# Reading a nanobody interface through its mutations

The starting design is a nanobody that lays its long CDR3 loop across the helices, loops and a strand of its target, a DUF4406 domain-containing protein.

Target: MSKTIFISQPMGGLSDEQVLQERTAAISKAKALLGEDVAPLETFFDDFGPAAKPLDYLARSIEFLAKADVAIFAPGWKNARGCRIEHQCAEDYGIPVMEV

Starting nanobody: EVQLVESGGGLVQPGGSLRLSCAASGFVFKRSIMSWVRQAPGKGLEWIGRIQAKGTTYYNPSLKSLVTISRDNSKNTLYLQMNSLRAEDTATYYCAKRSILFSGFDPDDEKLYWGQGTTVTVSS

Predicted starting complex, target first:
């Protein structure tokens, strides 16, 4: 019964702790706005090898985006290139967008 | 705050072995990609290898037979085992942590954290 959600969040200028706190906040807001339980896709990138390029990370993100029921964009997403591209992909390919 | 403290350096004879440690604090160590790099006197940085959060390792091909990277997530500690040391392995050795990466990642925001290093001297 839970919605699968994709979280897109800016990370610039933030510590790891702040990034994790922002992600938790986005999940909580998505749950409140959707009125049901949510299942966040695990888009934590810890398995790429040293030859991976930034575009490889984005490609992996878009693979996860394709699996989402709703794409959630955290505050400040317009300031991050990865977030802007993921947002455009969601809009152009028909994944519902929620800006929290 | 992120802190990385390397230890275990010193003077070692050619052919010897040495194990370096990196004590980590101020972040979620078990979810972090960790790396070792070194800098020989008067030279640039040389990547040694890295270990993923789940333990998968990648090595500089020229060093692969000489080094082993491991981690102990219960102790928040990264290790570098070095064997068959030679004079050219004389360097300051650093551990490094890259920032956590999630979807939305912007390459311009990537950040690396470095320790202060530990010095290894290989000499007769």
């Amino acid at each position: 019964m839970s919605k699968t959600i994709f979280i897109s969040q800016p990370m610039g200028g933030l510590s790891d702790e702040q990034v994790l706190q922002e992600r938790t906040a986005a999940i909580s807001k998505a749950k409140a706005l959707l009125g049901e339980d949510v299942a966040p896709l695990e888009t934590f990138f810890d398995d790429f090898g040293p030859a991976a390029k930034p575009l490889d990370y984005l490609a992996r993100s878009i693979e996860f985006l394709a699996k989402a029921d709703v794409a959630i964009f955290a505050p400040g997403w317009k300031n991050a290139r990865g977030c802007r591209i993921e947002h455009q992909c969601a809009e152009d390919y028909g994944i519902p967008v929620m800006e929290v | 705050e992120v802190q990385l403290v390397e230890s275990g350096g010193g003077l070692v004879q050619p052919g010897g072995s040495l194990r370096l440690s990196c004590a980590a604090s101020g972040f979620v160590f078990k979810r972090s990609i960790m790396s070792w790099v070194r800098q020989a006197p008067g030279k640039g940085l040389e990547w040694i290898g890295r270990i993923q959060a789940k333990g998968t390792t990648y090595y500089n091909p020229s060093l692969k037979s000489l080094v082993t990277i491991s981690r102990d997530n219960s102790k928040n500690t990264l290790y570098l085992q070095m064997n068959s040391l030679r004079a050219e392995d004389t360097a300051t050795y650093y551990c490094a942590k890259r920032s956590i990466l999630f979807s939305g990642f912007d390459p311009d925001d990537e950040k690396l954290y470095w320790g202060q290093g530990t010095t290894v001297t290989v000499s007769s």

Numbering runs sequentially along each chain, with no antibody scheme applied. In the binder's CDR3, Ile100, Leu101 and Phe102 cover a largely nonpolar surface, Ser103 meets the target's strand, and charged residues pair with target Asp16 and Arg81. CDR2 rests against the target loop spanning Asp46 to Pro50.

All structures and outcomes here come from computer prediction, with nothing measured at the bench. Each candidate is made from, and compared with, the best design so far, called the baseline.

## 1. What does Ser99Pro do in CDR3?

Ser99Pro ranks about level with the baseline, so serine stays. Either residue only grazes target Asp16. Further along the binder, Phe105 trades target Tyr57 for Met11 and Pro107 leaves target Arg81, with no evident net effect.

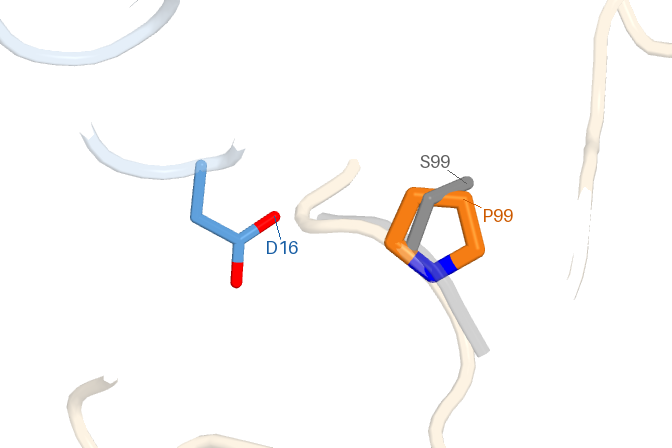
Ser99Pro beside target Asp16, with the old side chain in gray, the new one in orange and the target in blue. Only one of the repeated predictions is pictured each time, with dashes for its possible hydrogen bonds; only those that persist from model to model count as bonds in the text.

## 2. How does Gly104Glu fare?

The modelled interface deteriorates sharply with Gly104Glu. This CDR3 glycine hydrogen bonds through its backbone to target Glu86, whereas the candidate has no reliable pose. Added bulk may be responsible, perhaps compounded by bringing two acidic groups together.

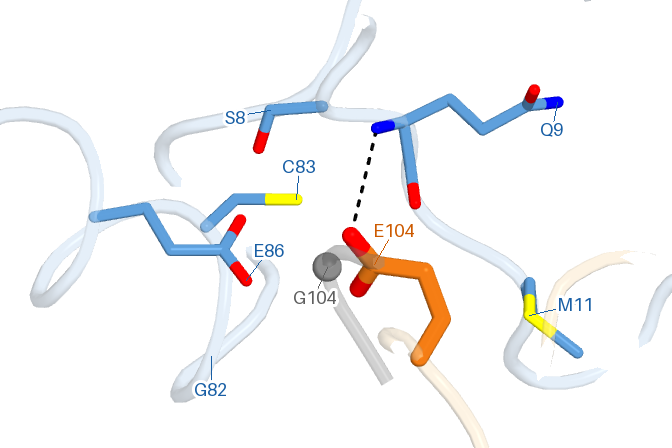
Gly104Glu with target Ser8, Gln9, Cys83 and Glu86.

## 3. What follows from Lys97Asn?

Lys97Asn ranks far worse. The lysine, at the start of CDR3, forms a salt bridge with target Asp16. Asparagine is shorter and neutral, so losing that pairing is a likely cause, though the new complex is too uncertain to inspect.

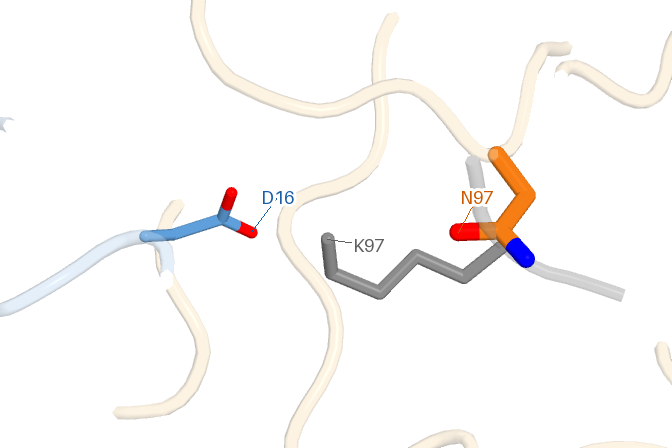
Lys97Asn and target Asp16.

## 4. Does Tyr58Phe make a difference in CDR2?

Tyr58Phe leaves the ranking essentially unchanged and is not adopted. Both rings lie against target Gly49 and Pro50, which suggests that the tyrosine hydroxyl contributes little here.

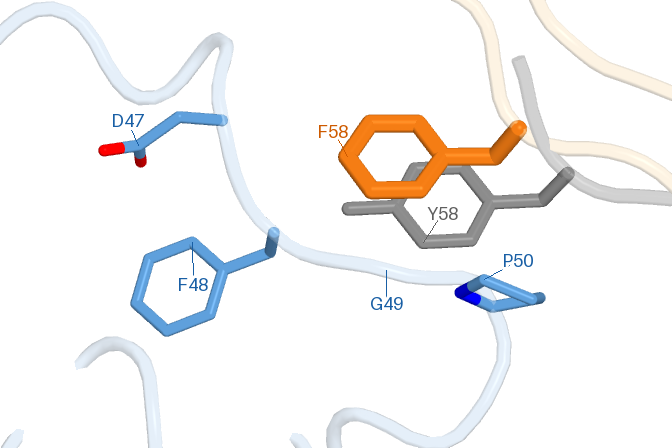
Tyr58Phe with target Asp47, Phe48, Gly49 and Pro50.

## 5. Where does Phe105Glu rank?

Phe105Glu lands far below the baseline. The CDR3 phenylalanine rests on Pro54 and Tyr57 in a target helix, and with glutamate the binder cannot be placed convincingly. A carboxylate is probably a poor substitute for an aromatic face against those rings.

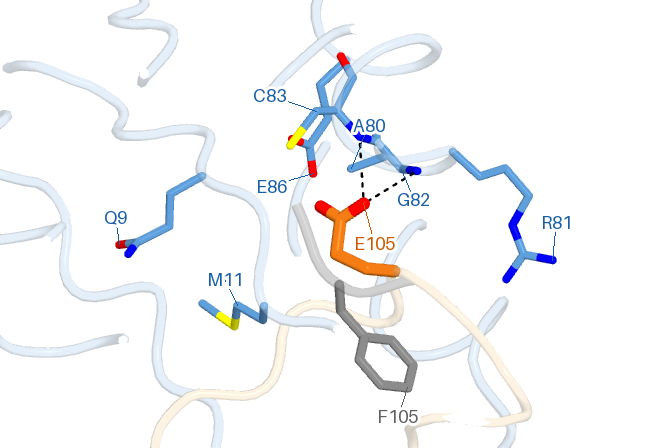
Phe105Glu with target Met11, Arg81, Gly82 and Glu86.

## 6. What is the effect of Asp106Tyr?

Asp106Tyr is expected to hurt binding considerably. The CDR3 aspartate lies against target Arg81, pairing with its charge and hydrogen bonding to its backbone. No dependable arrangement emerges for tyrosine, whose neutrality and larger size could both be to blame.

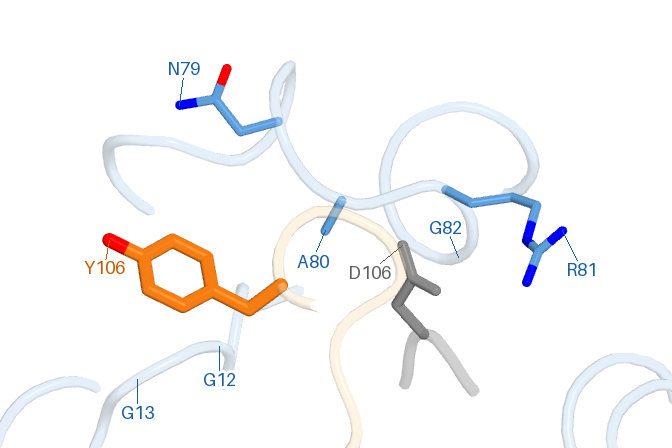
Asp106Tyr laid onto the earlier design's pose, with target Asn79, Ala80, Arg81 and Gly82.

## 7. How does CDR2 respond to Gln52Tyr?

Gln52Tyr ranks worse. Glutamine hydrogen bonds to the target backbone at Asp46 and Phe48, while the candidate's position is uncertain. A rigid ring presumably cannot reproduce the bonding geometry of a flexible amide.

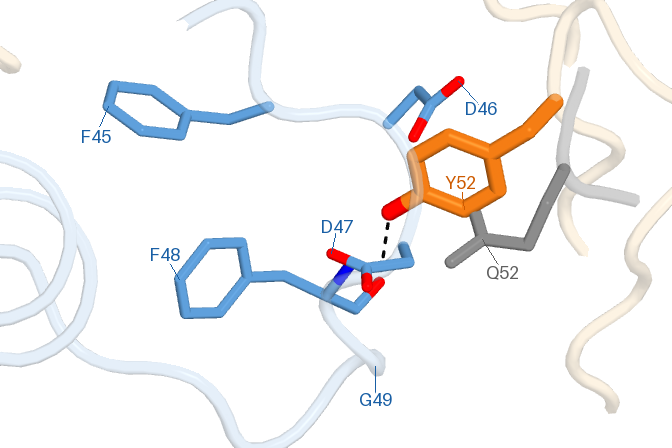
Gln52Tyr with the target stretch from Phe45 to Gly49.

## 8. What happens with Ser103Leu?

Ser103Leu makes the modelled interface much worse. In the middle of CDR3, serine nestles against target Phe6 and Thr43 and hydrogen bonds to Thr43 and the Ile7 backbone. Its own backbone also pairs with that of target Gln9 and Thr43. Leucine yields no trustworthy pose, plausibly because it lacks the hydroxyl and crowds this network.

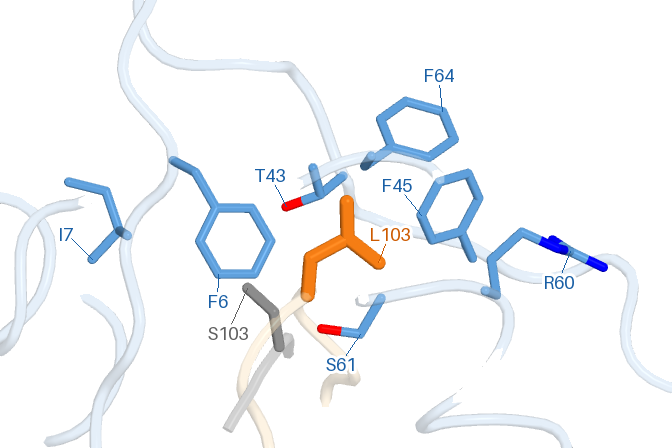
Ser103Leu with target Phe6, Ile7, Thr43 and Phe45.

## 9. How does Gly104Gln compare?

Gly104Gln ranks far worse, and the well-defined backbone bond to target Glu86 gives way to an uncertain complex. Since glutamine is neutral, charge repulsion alone cannot account for both this result and the glutamate one. Size seems the likelier common factor.

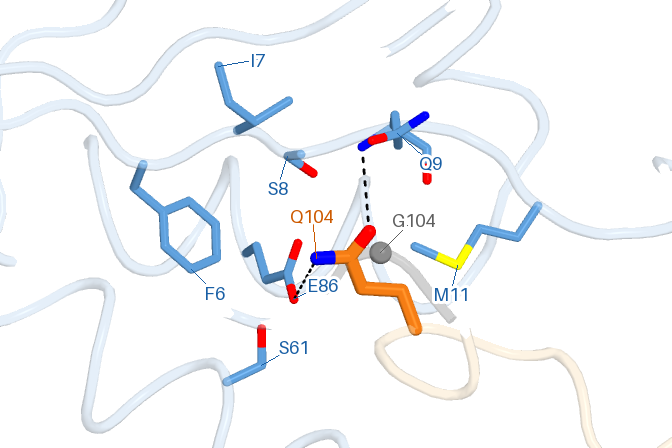
Gly104Gln with target Ser8, Gln9, Ser61 and Glu86.

## 10. What does Ser99Asp change?

Ser99Asp is expected to be roughly neutral, and the baseline stands. Where serine brushes target Asp16, aspartate puts a like charge nearby. Meanwhile, binder Gly104 gains a backbone hydrogen bond with target Cys83, and binder Asp106 reaches target Ala80. These gains may offset the repulsion, or position 99 may simply matter little.

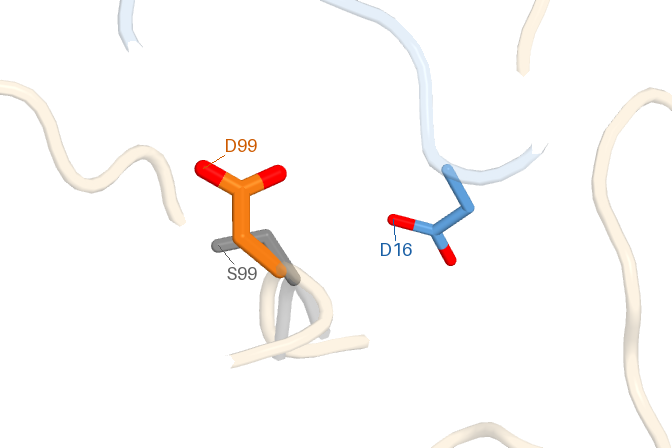
Ser99Asp and target Asp16.

## 11. What comes of Gly104Pro?

With Gly104Pro the modelled interface deteriorates severely, leaving no credible pose. Proline adds bulk, restricts the backbone and lacks an amide hydrogen. Any of these could disrupt the hydrogen bond that glycine makes to target Glu86.

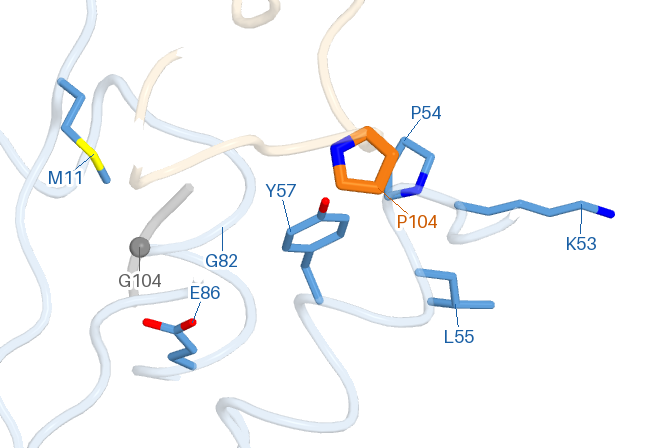
Gly104Pro laid onto the earlier design's pose, with target Pro54, Tyr57, Gly82 and Glu86.

## 12. How does Phe105Tyr fare?

Phe105Tyr ranks better and becomes the baseline. The ring stays against target Pro54 and Tyr57, and the residue gains a backbone-to-backbone hydrogen bond with target Gly82. Next door, binder Asp106 picks up contact with target Ala80. The new bond does not involve the added hydroxyl, so the benefit may come from a subtle reseating of the loop.

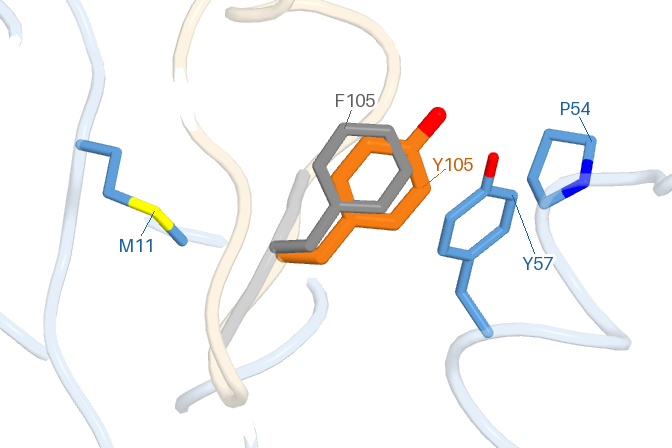
Phe105Tyr with target Met11, Pro54 and Tyr57.

## 13. Where does Gly104Val land?

Gly104Val ranks far below the new baseline, with no reliable placement. Small, nonpolar valine thus behaves like glutamate, glutamine and proline. The backbone's approach to target Glu86 seems to need glycine's minimal size, its flexibility, or both.

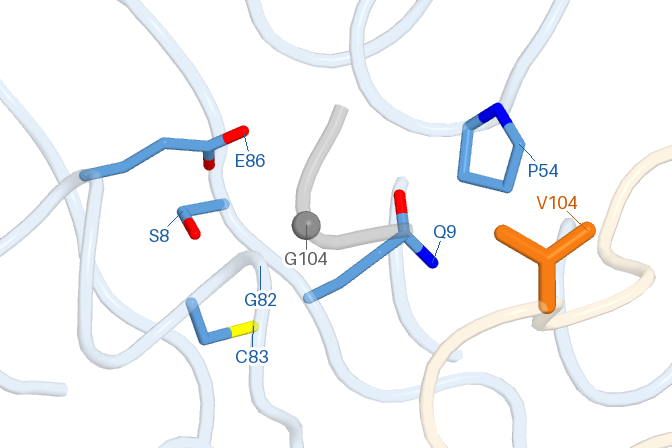
Gly104Val laid onto the earlier design's pose, with target Ser8, Gln9, Cys83 and Glu86.

## 14. What does the pair Ala53Ser/Ile100Leu do?

The modelled interface improves with Ala53Ser/Ile100Leu, and both mutations are carried forward. In CDR2, alanine only skims target Asp46, whereas serine offers a hydroxyl and makes a hydrogen bond to it. In CDR3, leucine keeps the backbone bond to target Asp16 and the packing against Asp16, Leu20 and Phe44, but loses Val19. The new polar contact is an appealing explanation, although neither mutation is tested alone and so neither can take the credit.

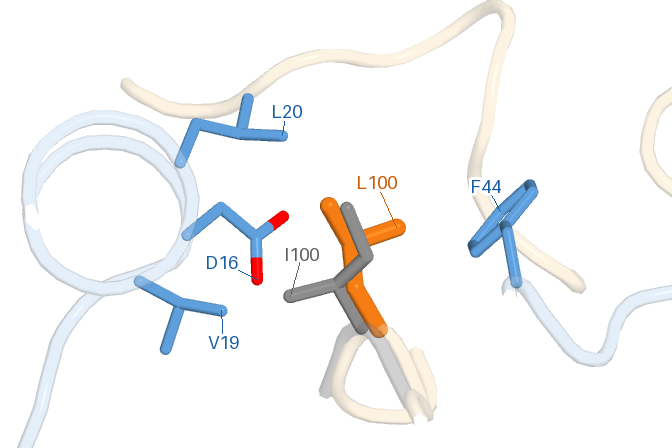
Ile100Leu with target Asp16, Val19, Leu20 and Phe44.

## 15. Does Leu101Ile make a difference?

Leu101Ile is expected to help, and it joins the baseline. Going in, this CDR3 leucine pairs its backbone with that of target Phe45 and leans on Tyr57. Isoleucine preserves those interactions and also packs against Phe45. Branching closer to the backbone may let it fit these aromatic neighbours more snugly.

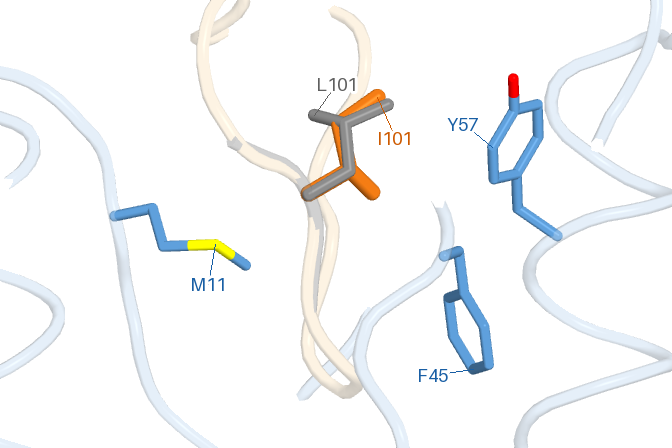
Leu101Ile with target Met11, Phe45 and Tyr57.

## 16. What is the effect of Phe102Met?

Phe102Met ranks worse, so phenylalanine stays. Its ring spans target Met11, Val19, Leu20, Arg23 and Phe44, while methionine misses Leu20 and Arg23. Binder Leu100 also loses target Phe44, and binder Ser103 loses its backbone bond to target Gln9 and its contact with Phe45. New packing by binder Phe27, Val28 and Ser53 does not make up the difference. The broad ring probably both covers this patch and steadies its CDR3 neighbours.

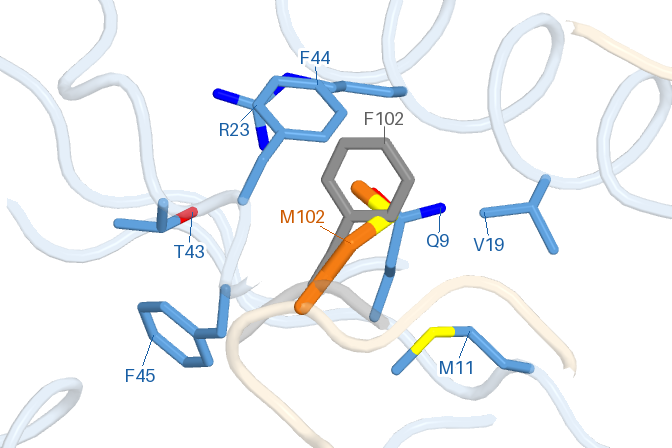
Phe102Met with target Met11, Val19, Arg23 and Phe44.

## 17. How does Arg31Tyr/Gly104Ser compare?

Arg31Tyr/Gly104Ser ranks far worse, and neither mutation is kept. In CDR1, tyrosine touches target Phe44 as arginine does. Ser104 retains the backbone bond to target Glu86 and adds hydrogen bonds to Ser8, Ser61 and Glu86, but drops glycine's backbone pairing with Cys83.

Nearby, binder Ser103 loses its bond to target Gln9 and its packing on Phe45, and binder Tyr105 trades target Pro54 for Met11, while binder Ile101 and Pro107 gain contacts. Extra hydrogen bonds evidently do not guarantee a better ranking. The other results at position 104 cast suspicion on serine, but this candidate cannot separate the two mutations.

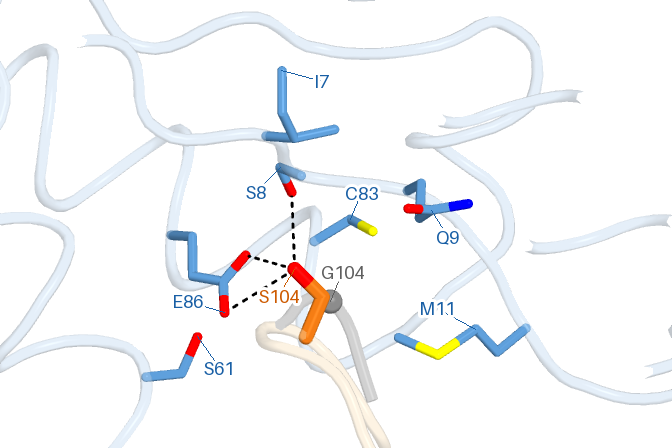
Gly104Ser with target Ser8, Ser61, Cys83 and Glu86.

## 18. What happens with Tyr58Asp?

The modelled interface deteriorates with Tyr58Asp, and tyrosine is retained. Aspartate still touches target Pro50 but no longer covers Gly49. Binder Arg50 swaps its hydrogen bond to Gly49 for simple packing, binder Gln52 gains target Asp47, and binder Ser103 loses target Phe45. Given that phenylalanine is tolerated, the ring appears to be what counts.

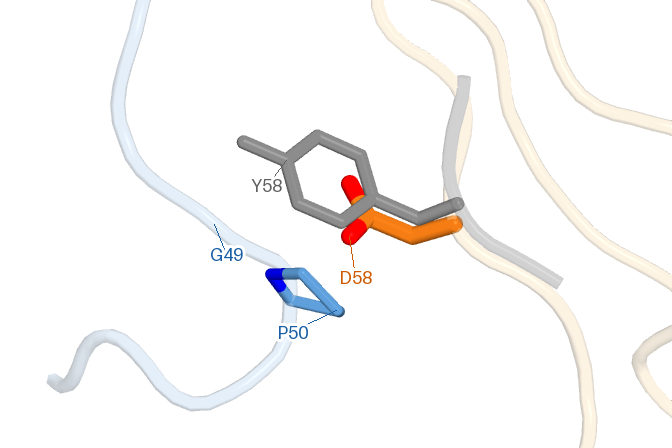
Tyr58Asp with target Gly49 and Pro50.

## The resulting design and what this target wants

The best design overall is Ala53Ser/Ile100Leu/Leu101Ile/Phe105Tyr. It ranks far better than the start, and its interface is predicted with confidence.

Final nanobody: EVQLVESGGGLVQPGGSLRLSCAASGFVFKRSIMSWVRQAPGKGLEWIGRIQSKGTTYYNPSLKSLVTISRDNSKNTLYLQMNSLRAEDTATYYCAKRSLIFSGYDPDDEKLYWGQGTTVTVSS

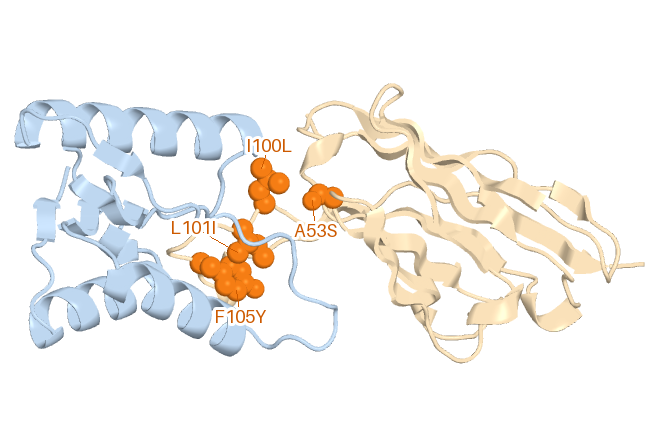
The whole final complex, with the target in pale blue, the binder in pale orange and the side chains that differ from the start as orange spheres.

The predictions favor a CDR3 whose backbone can lie close to the target, with a small hydroxyl-bearing serine at 103 and glycine at 104. Around that core they favor nonpolar packing: branched aliphatic side chains at 100 and 101 against target Phe44 and Phe45, a broad ring at 102, and tyrosine at 105 against target Pro54 and Tyr57.

Complementary charges flank this stretch. Binder Lys97 pairs with target Asp16, and acidic residues face target Arg81. In the final model, binder Asp108 supplies that salt bridge while Asp106 holds the arginine's backbone. In CDR2, the preferred pattern is hydrogen bond donors at 50, 52 and 53, plus an aromatic ring at 58 over target Gly49 and Pro50.

Position 99 tolerates both replacements tried. Elsewhere in the binder, the predictions argue against adding bulk at 52, 103 or 104, removing the charge at 97 or 106, and giving up the rings at 58, 102 or 105.